# Fitting a small helical binder to dihydrofolate reductase

How can a binder fill a cleft lined with oily side chains, satisfy the backbone polar groups inside it, and cope with the charges around its rim? That is the problem posed by this site on dihydrofolate reductase from Hahella.

The target sequence is: MEIVYYVAASLDGYIADPQGKVDWLASVADENEDYGYDTFYQGVDALVMGSKTYLKVLELGAWPYEGKPVWVFSRQEDLKLAPGVERCAGDPSTIVAHFRALDYKRVWLVGGGELLASFQEEDLVDEYIISYVPVLLGRGIPLFPPVDACARLDFQLAETFSSGLVQMRYKRLCD

Our 68-residue starting binder is: DDEERRAFRAALRAVRRRDDDDDDGRVSARVRFLVRMSLQNLLAIADEVDEDTVSSFLRFLVRVFRSQ

Its second helix lies in the cleft, flanked by the first and third. Every structure and binding outcome here comes from prediction, and none from measurement. Each variant is built on the running best and compared with it.

## 1. Positions 47 and 48

With tyrosine in place of Asp47 and alanine in place of Glu48, does the binder lose or gain predicted affinity? It loses affinity.

Asp47, in the second helix, hydrogen-bonds to the backbone of the target's Gly113 and Glu114, while tyrosine only grazes that area. Ala48 also gives up most of the packing on the target's Ile141. Those bonds may be worth the aspartate's awkward closeness to the like charge of Glu114.

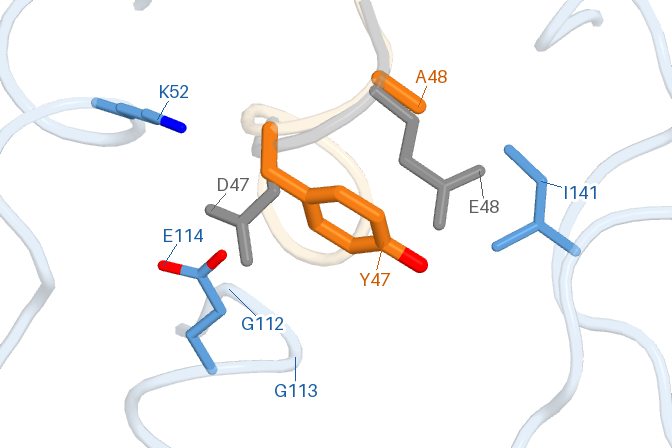
Tyr47 and Ala48 near the target's Gly113, Glu114 and Ile141, with old side chains gray, new ones orange and target residues blue. These views use one predicted model apiece and draw its polar contacts as dashes; the text goes by what most predictions agree on, which may be fewer bonds.

## 2. Positions 43 and 49

What do isoleucine in place of Leu43 and glutamine in place of Val49 do to predicted affinity? They lower it.

Ile43 keeps most of leucine's packing but loses contact with the target's Lys56 and a backbone hydrogen bond to its Thr53. Loop position 49 only brushes the target either way, so isoleucine's branching near the backbone is the likelier culprit.

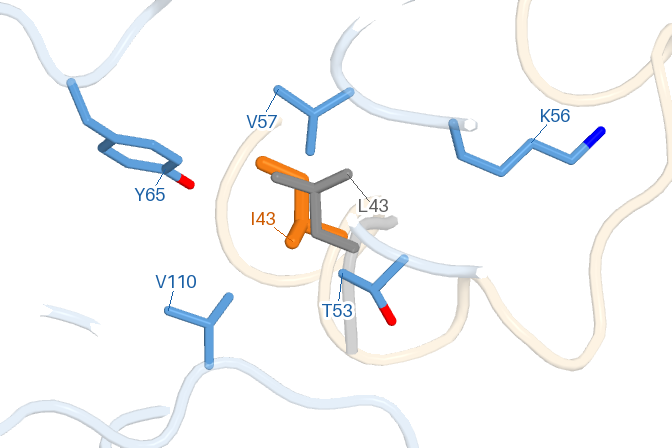
Ile43 among the target's Thr53, Lys56, Val57, Tyr65 and Val110.

## 3. Positions 12 and 39

Would proline in place of Leu12 and arginine in place of Leu39 help or hurt the modelled interaction? They hurt.

Pro12 loses the target's Ala62 and Pro64, and its first-helix neighbours shed contacts too, as might follow from proline distorting a helix. Arg39 still packs on the target's Leu60 and Pro64, but brings charge to an oily patch.

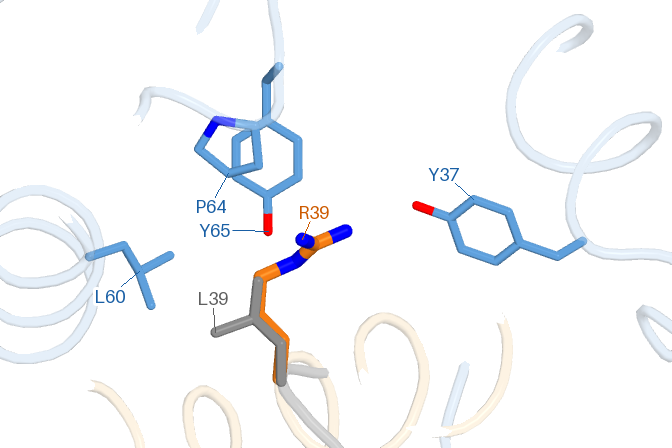
Arg39 beside the target's Leu60 and Pro64.

## 4. Positions 9 and 33

Are leucine in place of Arg9 and valine in place of Phe33 a help, a hindrance, or neither for predicted binding? Neither, really.

Leu9 cannot make arginine's hydrogen bond to the backbone of the target's Gly61. Val33 keeps the target's Tyr35 and adds Asp34, but loses Val28 and Ala29. The binder's Met37 picks up packing nearby, which perhaps compensates.

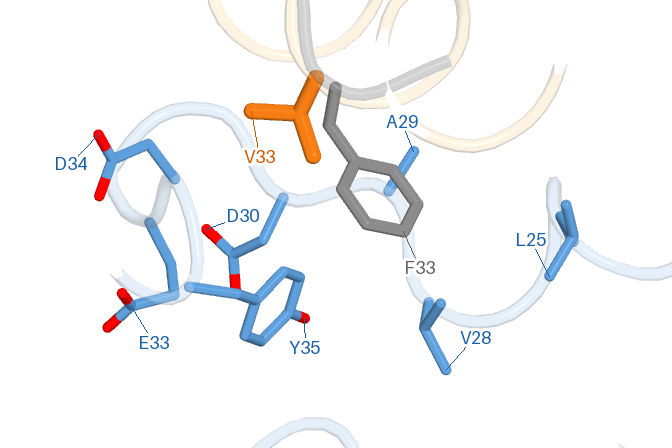
Val33 near the target's Val28, Ala29, Asp34 and Tyr35.

## 5. Positions 41 and 42

Does a variant with serine in place of Asn41 and aspartate in place of Leu42 lose or gain predicted affinity? It loses a great deal.

No reliable bound arrangement emerges, so the new contacts are unknown. Asn41 hydrogen-bonds to the backbone of the target's Ala8 and Ile15, a span serine may be too short for. Asp42 also puts a charge where leucine brushes the target's Val22.

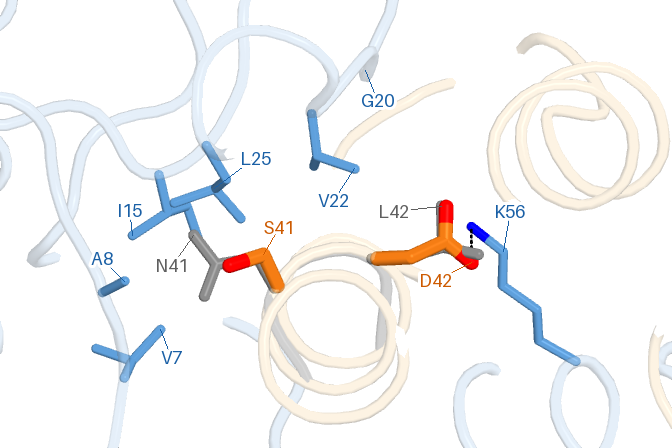
Ser41 and Asp42, shown with the target's Ala8, Ile15 and Val22.

## 6. Positions 12 and 64

What do methionine in place of Leu12 and alanine in place of Val64 do to predicted affinity? Nothing meaningful.

Met12 releases the target's Ala62 but still rests on Pro64, so another flexible, oily side chain seems acceptable. Position 64, in the binder's third helix, makes no steady contact before or after.

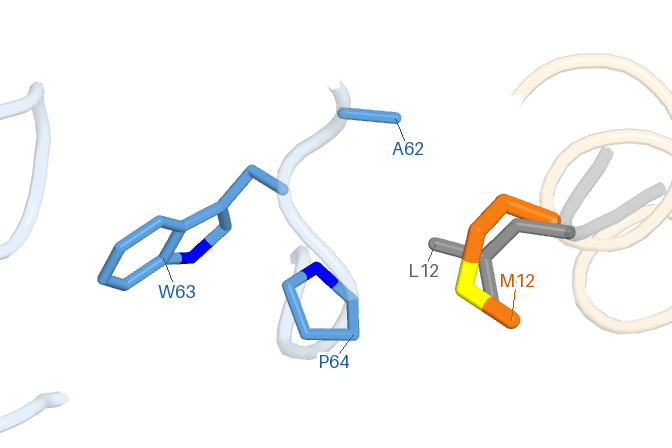
Met12 beside the target's Ala62 and Pro64.

## 7. Positions 33 and 44

Would tryptophan in place of Phe33 and glutamine in place of Ala44 help or hurt the modelled interaction? They help, and this variant becomes the running best.

Trp33 keeps phenylalanine's partners and adds the target's Leu25, Asp34 and Leu165. Where Ala44 only grazes the cleft, Gln44 packs on the target's Tyr5, Ile15 and Gly112, and its backbone hydrogen-bonds to that of Gly113. Both plausibly fill spare room, though we cannot divide the credit.

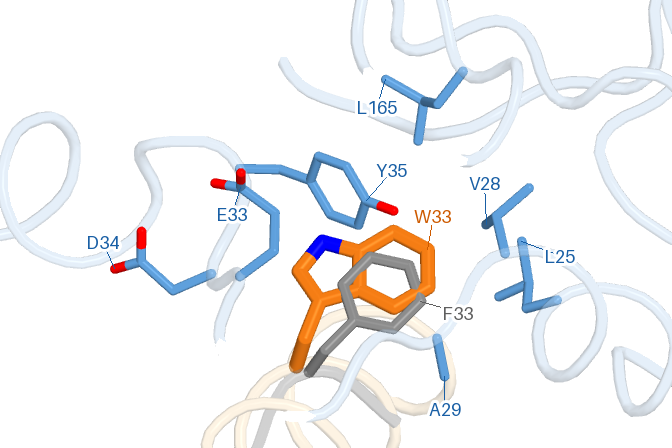
Trp33 among the target's Leu25, Val28, Ala29, Asp34, Tyr35 and Leu165.

## 8. Positions 12 and 42

What is the predicted verdict on methionine in place of Leu12 with alanine in place of Leu42? A hindrance.

Met12 keeps the target's Ala62 and Pro64 and was tolerated earlier, so suspicion falls on Ala42. Yet leucine only skims the target's Gly20 and Val22, and alanine still skims Val22. These direct contacts explain little.

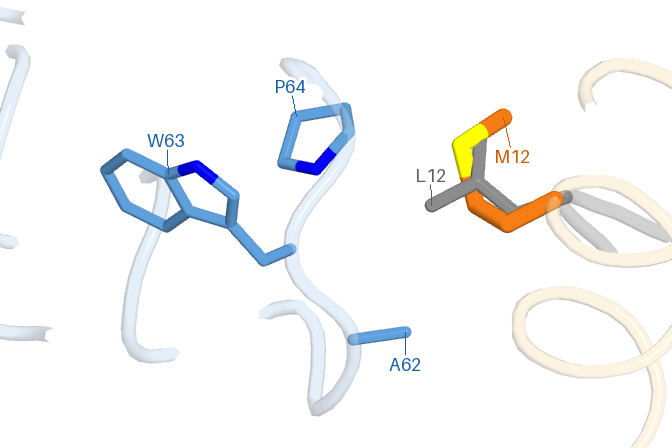
Met12 against the target's Ala62 and Pro64.

## 9. Positions 40 and 43

With methionine in place of Gln40 and valine in place of Leu43, does predicted affinity fall or rise? It falls sharply.

Met40 packs in the cleft but cannot replace glutamine's hydrogen bonds to the backbone of the target's Tyr6 and Val110. Val43 loses both packing and the backbone hydrogen bond with the target's Thr53. Isoleucine lost that bond too, suggesting that early branching fits poorly here.

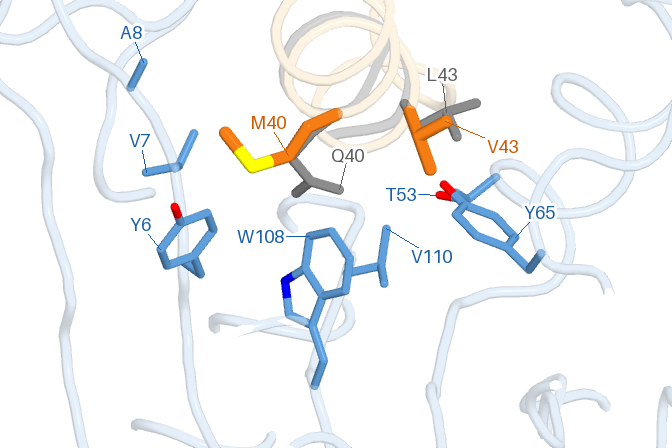
Met40 and Val43 near the target's Tyr6, Thr53, Trp108 and Val110.

## 10. Positions 36 and 39

What do aspartate in place of Arg36 and glutamate in place of Leu39 do to predicted affinity? They lower it greatly.

Asp36 replaces a salt bridge to the target's Asp38 with a potentially repulsive charge. Glu39 shifts from the target's Pro64 to Leu60, and neither can offset its charge. Either substitution could be costly.

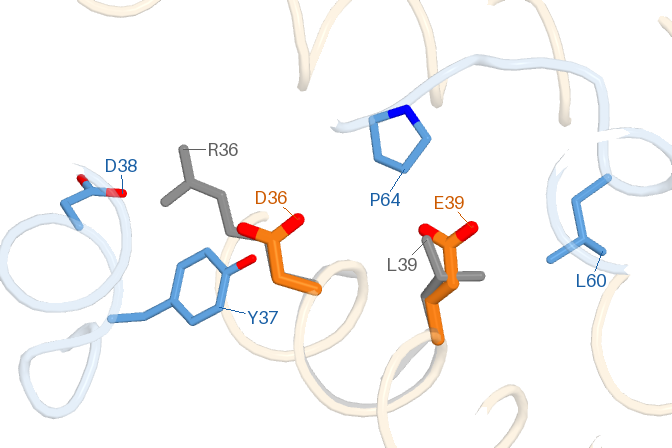
Asp36 and Glu39 near the target's Tyr37, Asp38, Leu60 and Pro64.

## 11. Positions 36 and 49

Would lysine in place of Arg36 and aspartate in place of Val49 help or hurt the modelled interaction? They hurt.

Lys36 preserves both the salt bridge and the packing on the target's Tyr37. In the running best, Val49 packs on the target's Lys56 and bonds to it through its backbone. Asp49 loses both contacts despite its complementary charge, making it the likelier cause.

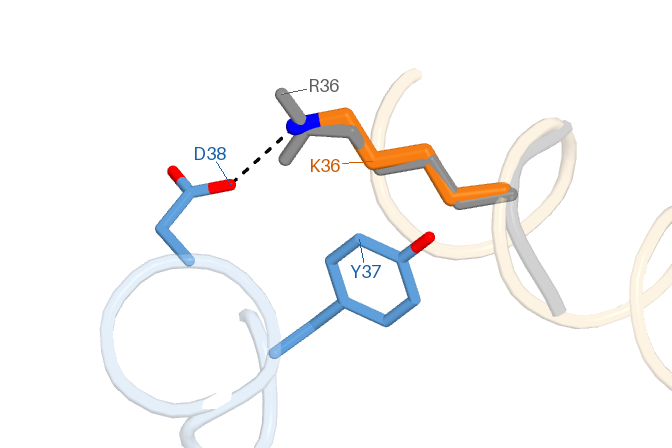
Lys36 beside the target's Tyr37 and Asp38.

## 12. Positions 36 and 48

Do tyrosine in place of Arg36 and arginine in place of Glu48 help or hinder predicted binding? Neither, really.

Tyr36 gives up the salt bridge but still packs on the target's Tyr37, and Arg48 packs on its Ile141 as glutamate does. The bridge looks dispensable, and length may matter more than charge at position 48.

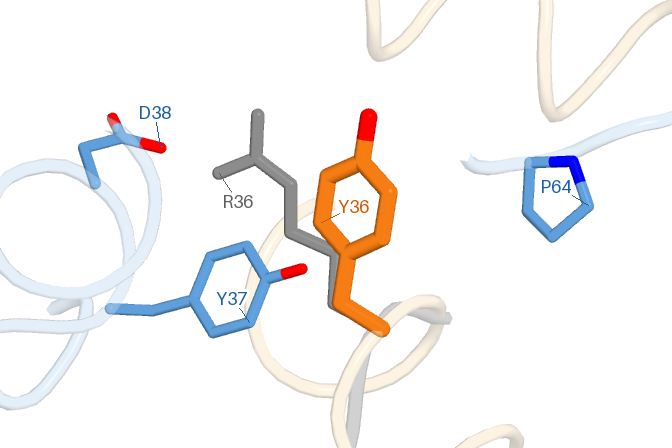
Tyr36 beside the target's Tyr37 and Asp38.

## 13. Positions 29 and 58

Does a variant with isoleucine in place of both Ala29 and Leu58 lose or gain predicted affinity? It gains, and both substitutions join the running best.

Ile29, early in the second helix, loses a backbone hydrogen bond to the target's Glu31 but extends its packing from Asn32 and Glu33 to Asp34. Ile58 loses leucine's contact with the target's Leu60. Broader packing at position 29 may explain the gain, but neither change is tested alone.

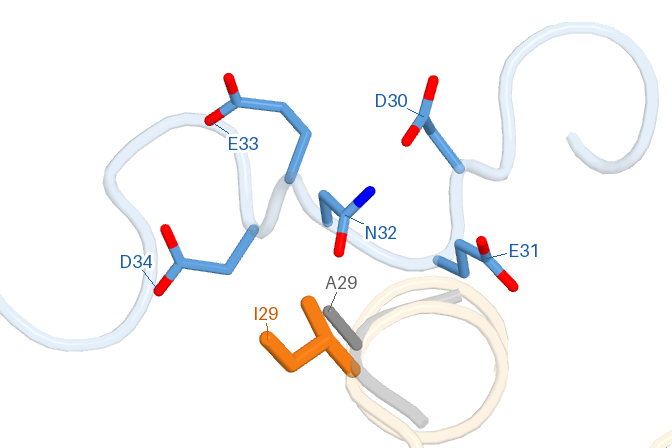
Ile29 along the target's Glu31, Asn32, Glu33 and Asp34.

## 14. Positions 44 and 57

What do glutamate in place of Gln44 and methionine in place of Phe57 do to predicted affinity? They lower it steeply.

Glu44 keeps its packing and even adds a hydrogen bond to the target's Tyr5, while Met57 retains the target's Val22. The cost may lie in burying a charge, which means stripping away its water. The binder's neighbouring Asn41 and Ile45 also lose some packing.

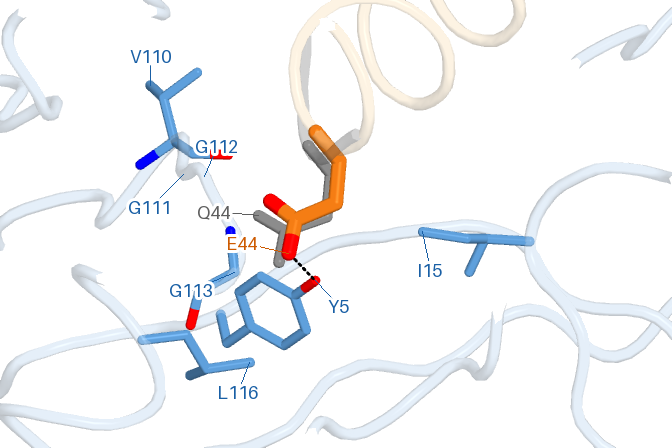
Glu44 among the target's Tyr5, Ile15, Gly112 and Gly113.

## 15. Positions 24 and 45

Would alanine in place of Asp24 and phenylalanine in place of Ile45 help or hurt the modelled interaction? Neither, really.

Loop position 24 has no lasting contact either way. Phe45 meets the same target residues as isoleucine, namely Ile15, Ala16, Gly20 and Ile141, so its extra bulk seems to buy nothing.

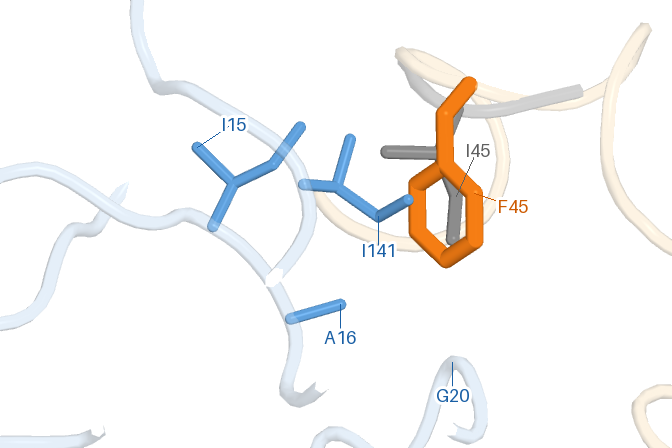
Phe45 against the target's Ile15, Ala16, Gly20 and Ile141.

## 16. Positions 16 and 36

What is the predicted verdict on glutamine in place of both Arg16 and Arg36? Neither help nor hindrance.

Salt bridges to the target's Glu66 and Asp38 disappear, along with a hydrogen bond to its Trp63 backbone. Packing on the target's Pro64 and Tyr37 survives. Water probably competes for these charges, leaving the bridges worth little.

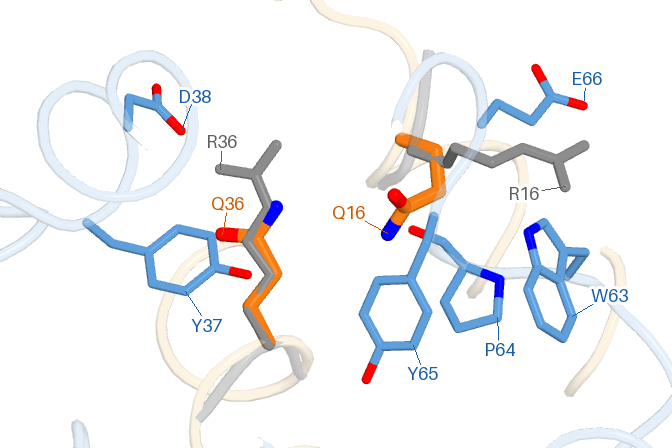
Gln16 and Gln36 near the target's Tyr37, Asp38, Trp63, Pro64 and Glu66.

## What does this target want?

The best design overall is variant 13, carrying Ile29, Trp33, Gln44 and Ile58. Its modelled interface is confident, and it is predicted to bind far better than the start.

Its sequence is: DDEERRAFRAALRAVRRRDDDDDDGRVSIRVRWLVRMSLQNLLQIADEVDEDTVSSFIRFLVRVFRSQ

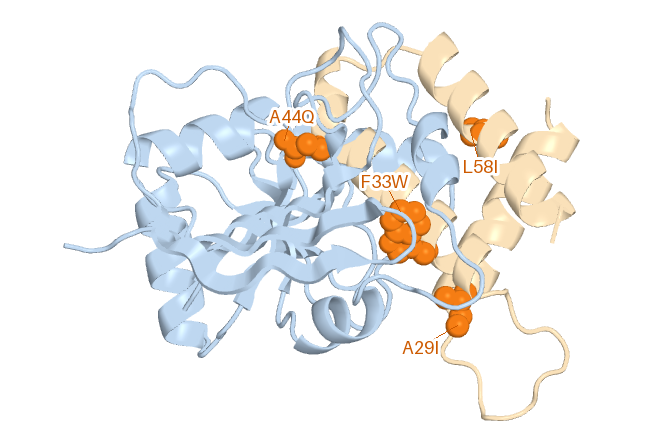
The final complex, with the target pale blue, the binder pale orange and side chains that differ from the start as orange spheres.

Since substitutions come in pairs, each preference is an inference. The predictions favor an interface carried by the binder's second helix, with neutral amides at 40, 41 and 44 in the cleft and Asp47 bonding to the target's backbone. Around these they favor nonpolar bulk: isoleucine at 29, tryptophan at 33, leucine at 39, 42 and 43, and valine at loop position 49.

Positions 16, 45 and 48 appear more forgiving, as does 36 when it is not acidic. The predictions argue against proline at 12, charge at 39, acids at 42, 44 or 49, and isoleucine or valine at 43. Overall, they favor filling the cleft and satisfying its backbone groups over keeping salt bridges at the rim.